The target was a NIPSNAP domain-containing protein from Streptomyces.

Target sequence: MITEYRRYRCAPDDAPDLEHRFRHLAAPLFAAHGFRVAGAWTPARTGAAGDFLYAVHWSDTQAMAEGWQRFRDDPAWQRGRRHPRYERLRPEITSTAWRPADFLGPAGRR

Starting minibinder sequence: QAQQQAEEAERNVMSPEELSRLVDELLRSAEQNPRNVLRSPAAKELRKSKEGADMLRSILRNMPKMTPERRRRVRAALRSAQQQQ

Folding the sequences together gives this model.
Amino acid sequence: MITEYRRYRCAPDDAPDLEHRFRHLAAPLFAAHGFRVAGAWTPARTGAAGDFLYAVHWSDTQAMAEGWQRFRDDPAWQRGRRHPRYERLRPEITSTAWRPADFLGPAGRR
Amino acid sequence: QAQQQAEEAERNVMSPEELSRLVDELLRSAEQNPRNVLRSPAAKELRKSKEGADMLRSILRNMPKMTPERRRRVRAALRSAQQQQ
Repeated sequence: MITEYRRYRCAPDDAPDLEHRFRHLAAPLFAAHGFRVAGAWTPARTGAAGDFLYAVHWSDTQAMAEGWQRFRDDPAWQRGRRHPRYERLRPEITSTAWRPADFLGPAGRR
Repeated sequence: QAQQQAEEAERNVMSPEELSRLVDELLRSAEQNPRNVLRSPAAKELRKSKEGADMLRSILRNMPKMTPERRRRVRAALRSAQQQQ
């Protein structure tokens, strides 16, 4: 099992529409595609509009690559992101993937 | 008000809020009557726009792989989105 952390950054003026797209388009499609979304967060500081993080659990790196390929190729995503409210959104996306470490004991048992 | 929403659907422009609501209704129908999903009112409404039709196809493609738990998670996300507007 691996955990992928994805961070989205955009201009503050775009933040309401980016969050709206996540709520109404991305998150439902993540769930439909079986993505195990572990959570989503915004920075703890004030004034952090346009910056959020979410995590996805994958069985391995191949499952991650195939999962994102299916998601990106899904017409529901491709057409949905072209909605007039969303089509200008160009967030910067960074992704890192991590294996469980054993120094807290068995993964997910605490 | 219902009349206005029906007129918007006829113009082939479906708001993201309406899309997510109809998908939630579709999945509710599937939980109750899995064999009737394509004939549900939600499926018929989704087919009226390109956005809805694409979403319907995505859900149907993924539905054989959806466990009851996965369906509940999709519906929870859709309901959360509707409450957030």

All structures and effects on binding described here were computed, and are best read as plausible estimates rather than measurements.

The S20N candidate was predicted to gain considerable affinity over the starting design. In binder helix 2, S20 had formed a hydrogen bond with target H24. Asparagine kept that bond, added one to the backbone of H24 and packed against the residue, probably because its longer amide side chain could reach further. Elsewhere, binder V13 met target H83 and P84, and binder A77 met target P28. This candidate became the current lead.

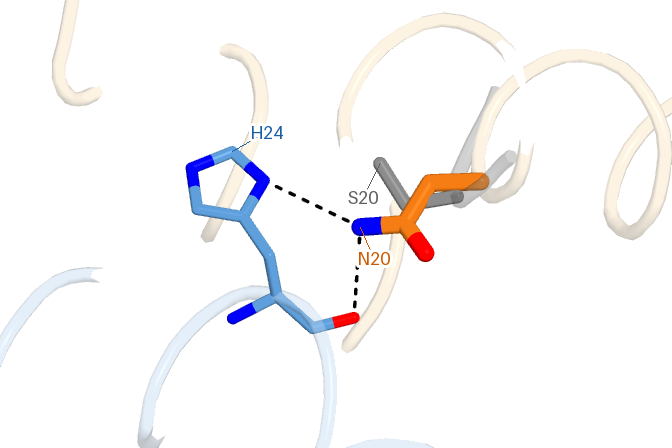
S20N beside target H24, with the old side chain in gray, the new one in orange and the target in blue. Here and below, any dashes link polar atoms that lie close in one sampled model; the text follows the consensus of the predictions, so the two can differ.

In this binder, I59Y was computed to reduce binding. I59, in helix 4, had only grazed target A32, whereas tyrosine rested against it and hydrogen-bonded to the backbone of target P28. These added contacts did not explain the loss, and isoleucine was retained.

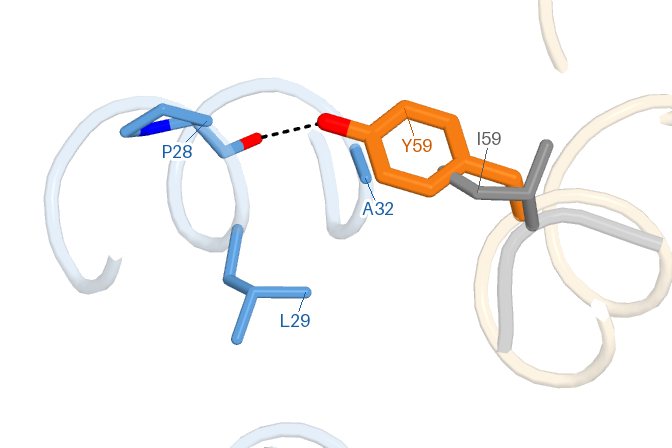
I59Y with target P28, L29 and A32.

In the A77F candidate, the modelled association with the target was much weaker than in the current lead. A77, in binder helix 5, had lain against target P28; phenylalanine instead reached target A27, F30 and V37, and the binder shifted. Binder M55 exchanged target A76 for P28, binder V13 left target P84, and binder N20 lost its bond to the target H24 backbone. The ring apparently could not replace a snug methyl group without disturbing the wider interface.

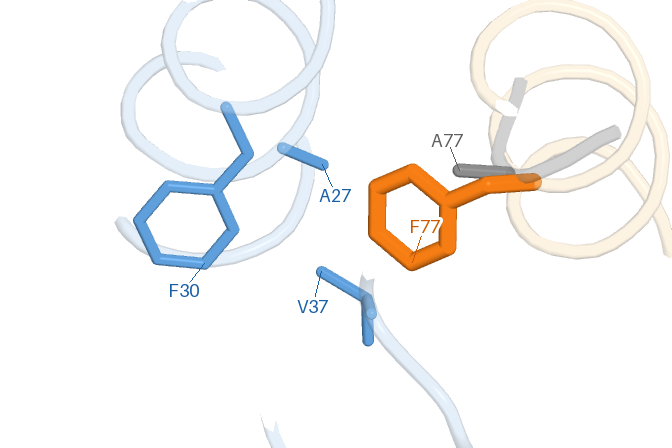
A77F with target A27, F30 and V37, the old binder superimposed on the new pose.

The binder bearing S15N was predicted to engage the target far less tightly than the current lead. Both residues, in the binder loop before helix 2, only brushed target H83, so the contacts offered no explanation. Serine often caps the start of a helix, and such a role may have been disturbed.

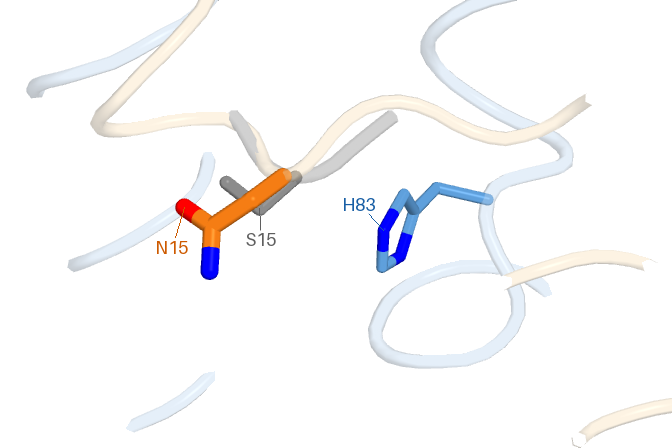
S15N beside target H83.

The S58K candidate was expected to lose much of the current lead's affinity. S58, in binder helix 4, had hydrogen-bonded to target D74. Although lysine could in principle pair with that aspartate, the candidate could not be placed reliably on the target. The site may have had room only for a short side chain.

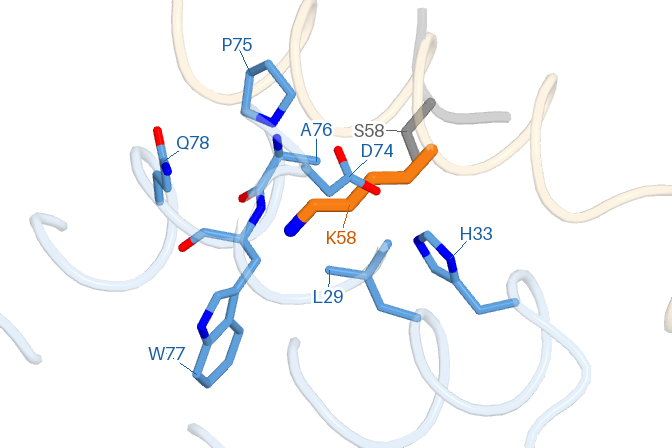
S58K superimposed on the earlier design's pose, with target L29, H33 and D74 to Q78.

In this binder, K50P was predicted to strengthen binding. K50, in helix 4, had rested against target R79, bringing like charges together. Proline preserved the contact without the positive charge, which plausibly relieved repulsion, and its rigid ring may also have suited this early part of the helix. The mutation joined S20N in the current lead.

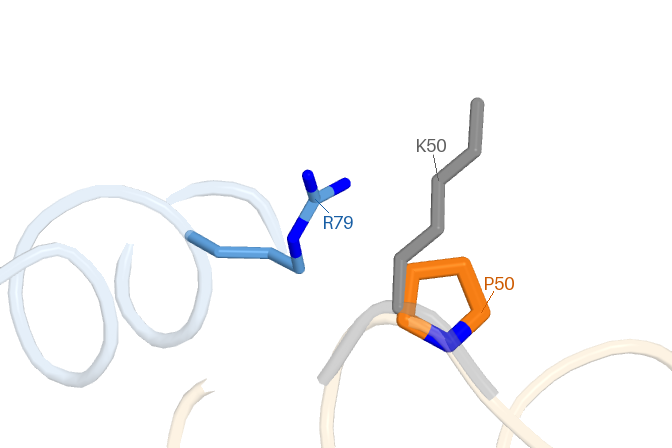
K50P beside target R79.

In the P50D candidate, the computed interaction was weaker than in the current lead. Aspartate still packed against target R79 and added a salt bridge to it, so the contacts alone did not account for the decline. Proline's conformational restraint may have mattered more than a charge pair, whose benefit can be offset by the cost of shedding water. Proline was kept.

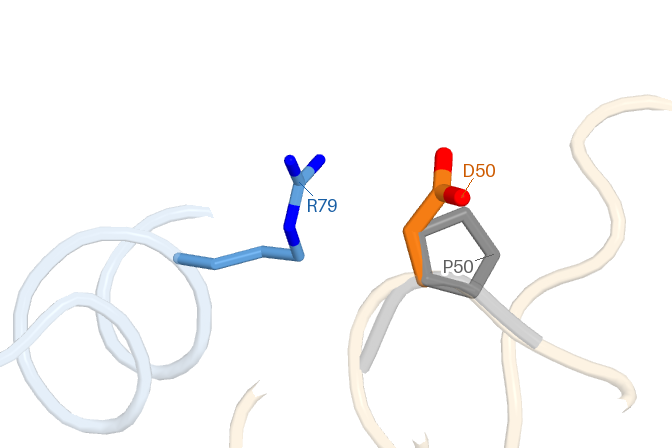
P50D beside target R79.

The binder bearing R70I was modelled as holding the target less tightly than the current lead. R70, in binder helix 5, had lain against target G34, while isoleucine scarcely reached target A31 and G34. The shorter, branched side chain probably could not span the gap, and arginine stayed.

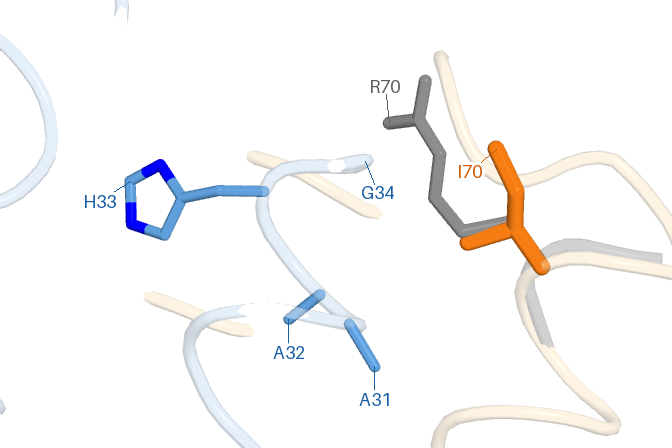
R70I with target A31, A32, H33 and G34.

The Q84W candidate was predicted to suffer a large loss of affinity. Near the end of binder helix 5, glutamine and tryptophan both packed against target R23, leaving the loss unexplained by the contacts. Aromatic rings can stack favorably on arginine, but no such benefit was apparent here.

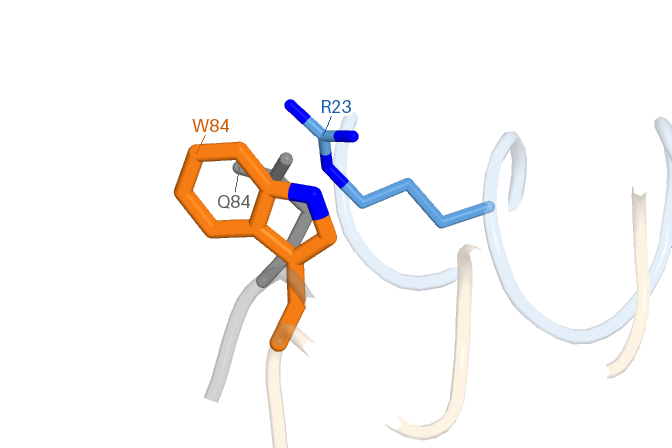
Q84W beside target R23.

In this binder, E17R lowered predicted binding. E17, in helix 2, had hydrogen-bonded to target H20 and leaned on target H24. Arginine kept only a glancing contact with H24. A new hydrogen bond from binder R70 to the backbone of target A32 seemingly did not make up for what the glutamate had provided.

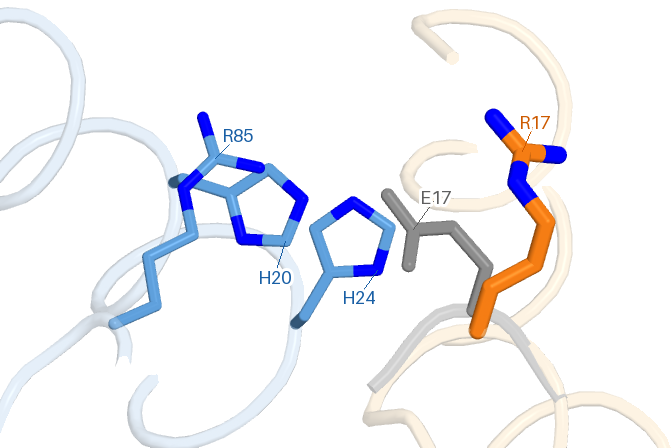
E17R with target H20, H24 and R85.

In the M66F candidate, the modelled association was stronger than in the current lead. From the binder loop between helices 4 and 5, both methionine and phenylalanine rested on target A32. The partner was unchanged, but a broad, rigid ring may have covered this small apolar residue better than a flexible chain. M66F was carried forward, making S20N/K50P/M66F the current lead.

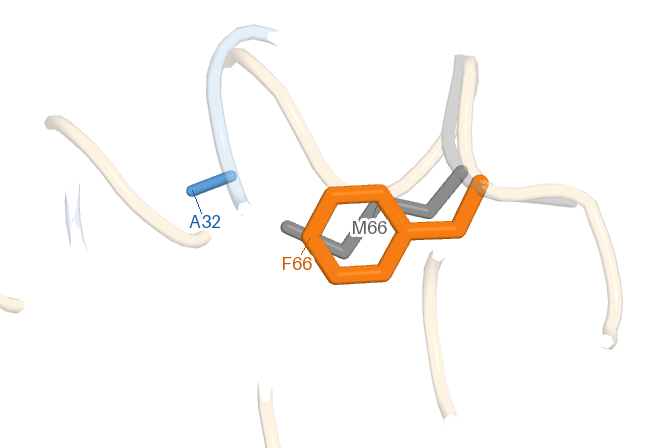
M66F beside target A32.

The binder bearing N20G was expected to engage the target far less tightly than the current lead. Glycine removed the side chain that had packed against target H24 and bonded to its backbone, and no dependable bound arrangement emerged. Loss of that anchor was a likely cause, perhaps compounded by glycine's tendency to destabilize helices.

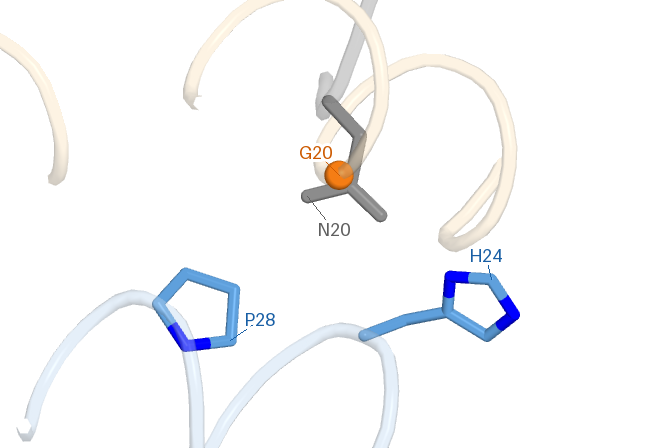
N20G with target H24 and P28.

The S58Q candidate was computed to lose a great deal of affinity. It replaced the serine bonded to target D74, and its position on the target was too uncertain to assign new contacts. Glutamine is neutral and can donate hydrogen bonds, so its resemblance in outcome to lysine pointed to length, more than charge, as the difficulty.

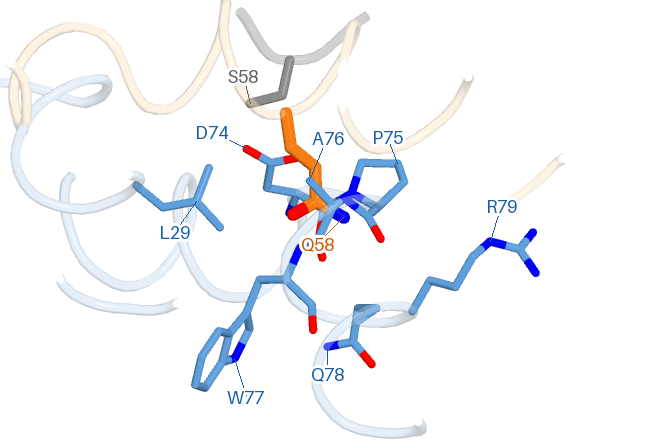
S58Q superimposed on the earlier design's pose, with target L29 and D74 to R79.

In this binder, S58Y was predicted to reduce binding sharply. Tyrosine lay against target A32 and D74 but lacked serine's hydrogen bond to D74. Binder N62 lost its contact with target A32, and binder R73 came near the like-charged target R36. A new backbone hydrogen bond from binder M14 to target H83, and packing of binder D54 against target R79, did not compensate. The result again suggested a need for a small polar residue.

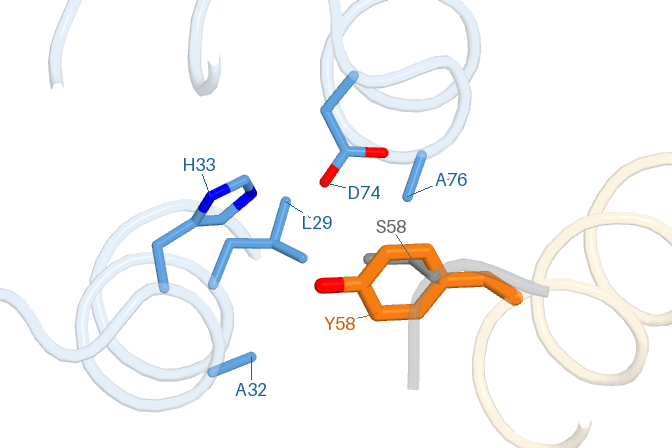
S58Y with target L29, A32, H33, D74 and A76.

In the A77S candidate, the computed interaction was far weaker than in the current lead, where binder A77 nestled against target A27 and P28. No trustworthy placement was obtained with serine. Since serine is only slightly larger than alanine, its polarity or lower helix propensity seemed a likelier cause than crowding.

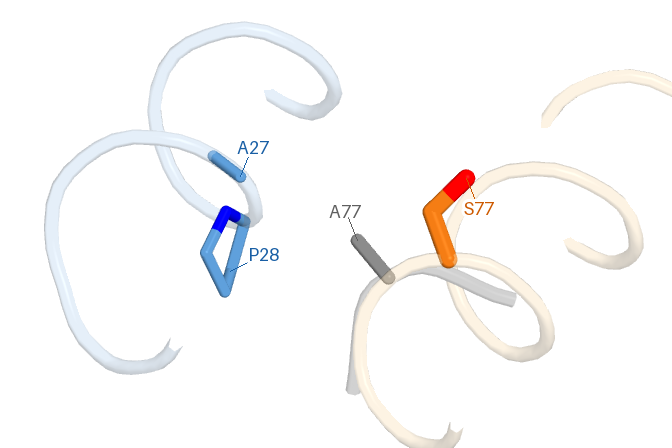
A77S superimposed on the earlier design's pose, with target A27 and P28.

The binder bearing F66K was predicted to hold the target much less tightly than the current lead. The ring that had covered target A32 gave way to a flexible, charged chain, and the binding geometry became uncertain. Taken with the methionine and phenylalanine results, this suggested that the loop position needed a hydrophobic side chain.

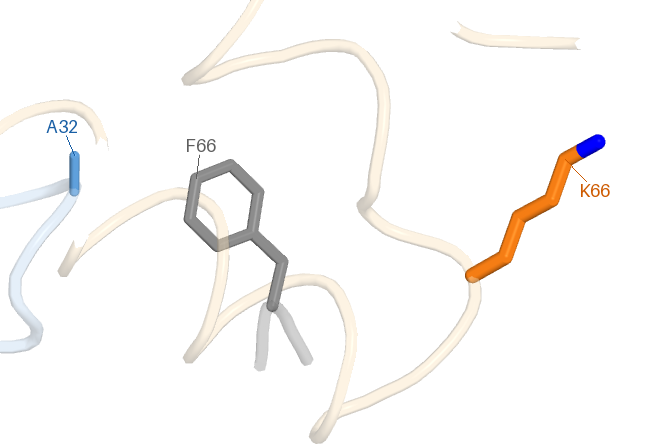
F66K superimposed on the earlier design's pose, with target A32.

The V74W candidate was expected to lose affinity relative to the current lead. V74, in binder helix 5, had contacted target A31 and A32, whereas tryptophan contacted target P28 and A32. Binder D54 gained packing against target R79, but binder P16 and N20 no longer packed against target H24, nor binder M55 against target L29. The bulky indole may have propped these surfaces apart.

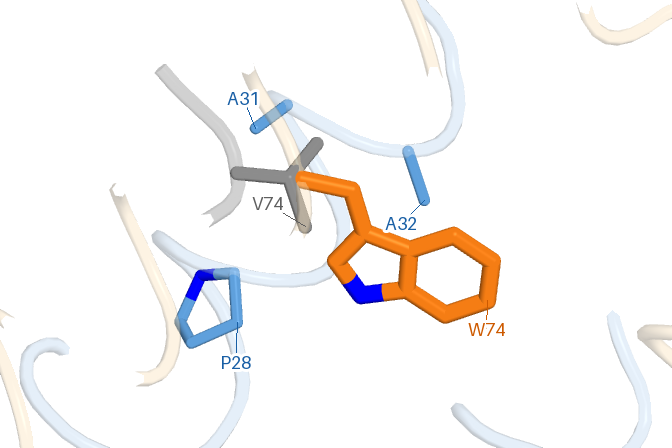
V74W with target P28, A31 and A32.

In this binder, E8Y left predicted binding essentially unaltered. E8, in helix 1, had no consistent contact with the target, while tyrosine reached target H83 and P84. The backbone of binder M14 also bonded to target H83, and binder D54 touched target A76. These additions brought no clear advantage, and the mutation was not adopted.

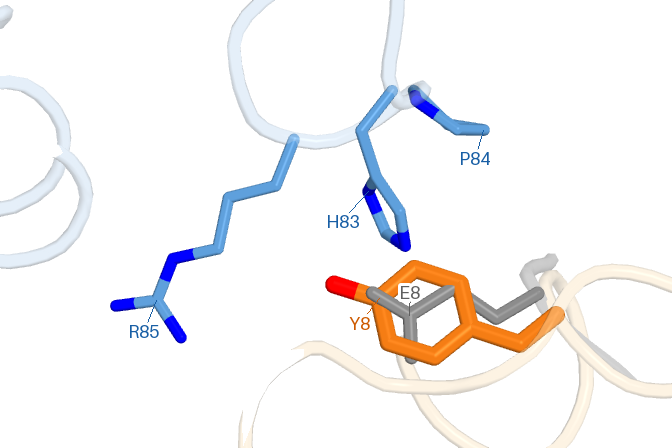
E8Y with target H83, P84 and R85.

In the A77L candidate, the modelled association was much weaker than in the current lead. Where alanine had fitted against target A27 and P28, leucine yielded no reliable complex. Because leucine is both apolar and favorable in helices, size was the probable obstacle. Together, the substitutions at binder position 77 implied that it had to be both small and apolar.

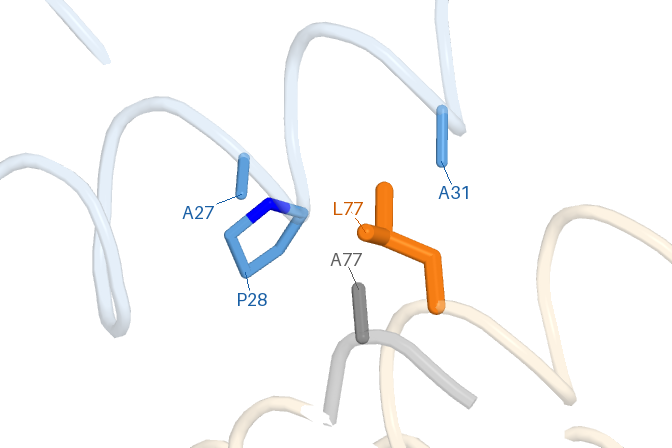
A77L with target A27, P28 and A31.

The best design overall was S20N/K50P/M66F, which was predicted to bind far more strongly than the starting design and had a confidently modelled interface.

Final sequence: QAQQQAEEAERNVMSPEELNRLVDELLRSAEQNPRNVLRSPAAKELRKSPEGADMLRSILRNMPKFTPERRRRVRAALRSAQQQQ

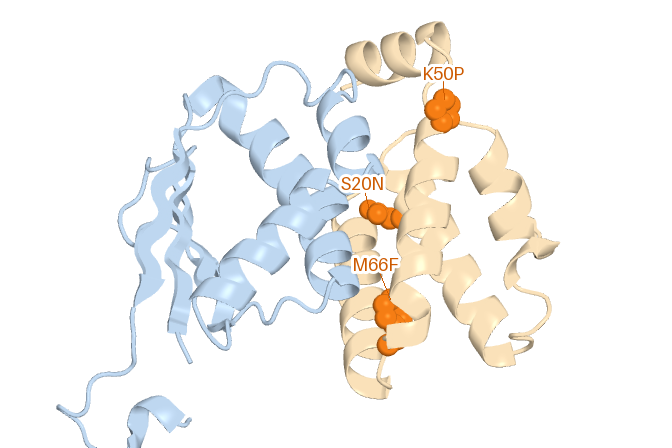
The whole final complex, with the target in pale blue, the binder in pale orange and the S20N/K50P/M66F side chains as orange spheres.

The predictions favored a binder that combined close apolar packing with well-placed polar contacts. Against the target helix bearing A27, P28, A31 and A32, they preferred alanine at binder position 77, a compact valine at 74 and an aromatic ring at 66, with binder M55 and L78 adding packing and the long R70 reaching target G34. At target H20 and H24, they favored glutamate at binder position 17 and, especially, asparagine at 20, which bonded to the target backbone. Target D74 was best met by a small serine at binder position 58, and target R79 by proline at binder position 50 alongside the salt bridge from binder D54.

The predictions disfavored added bulk at binder positions 58, 59, 74, 77 and 84, positive charge at 17, 50 and 66, serine at 77, glycine at 20 and asparagine at 15. An extra hydrogen bond or salt bridge did not by itself raise predicted affinity; the favored side chains were those that suited their site while leaving the surrounding contacts intact.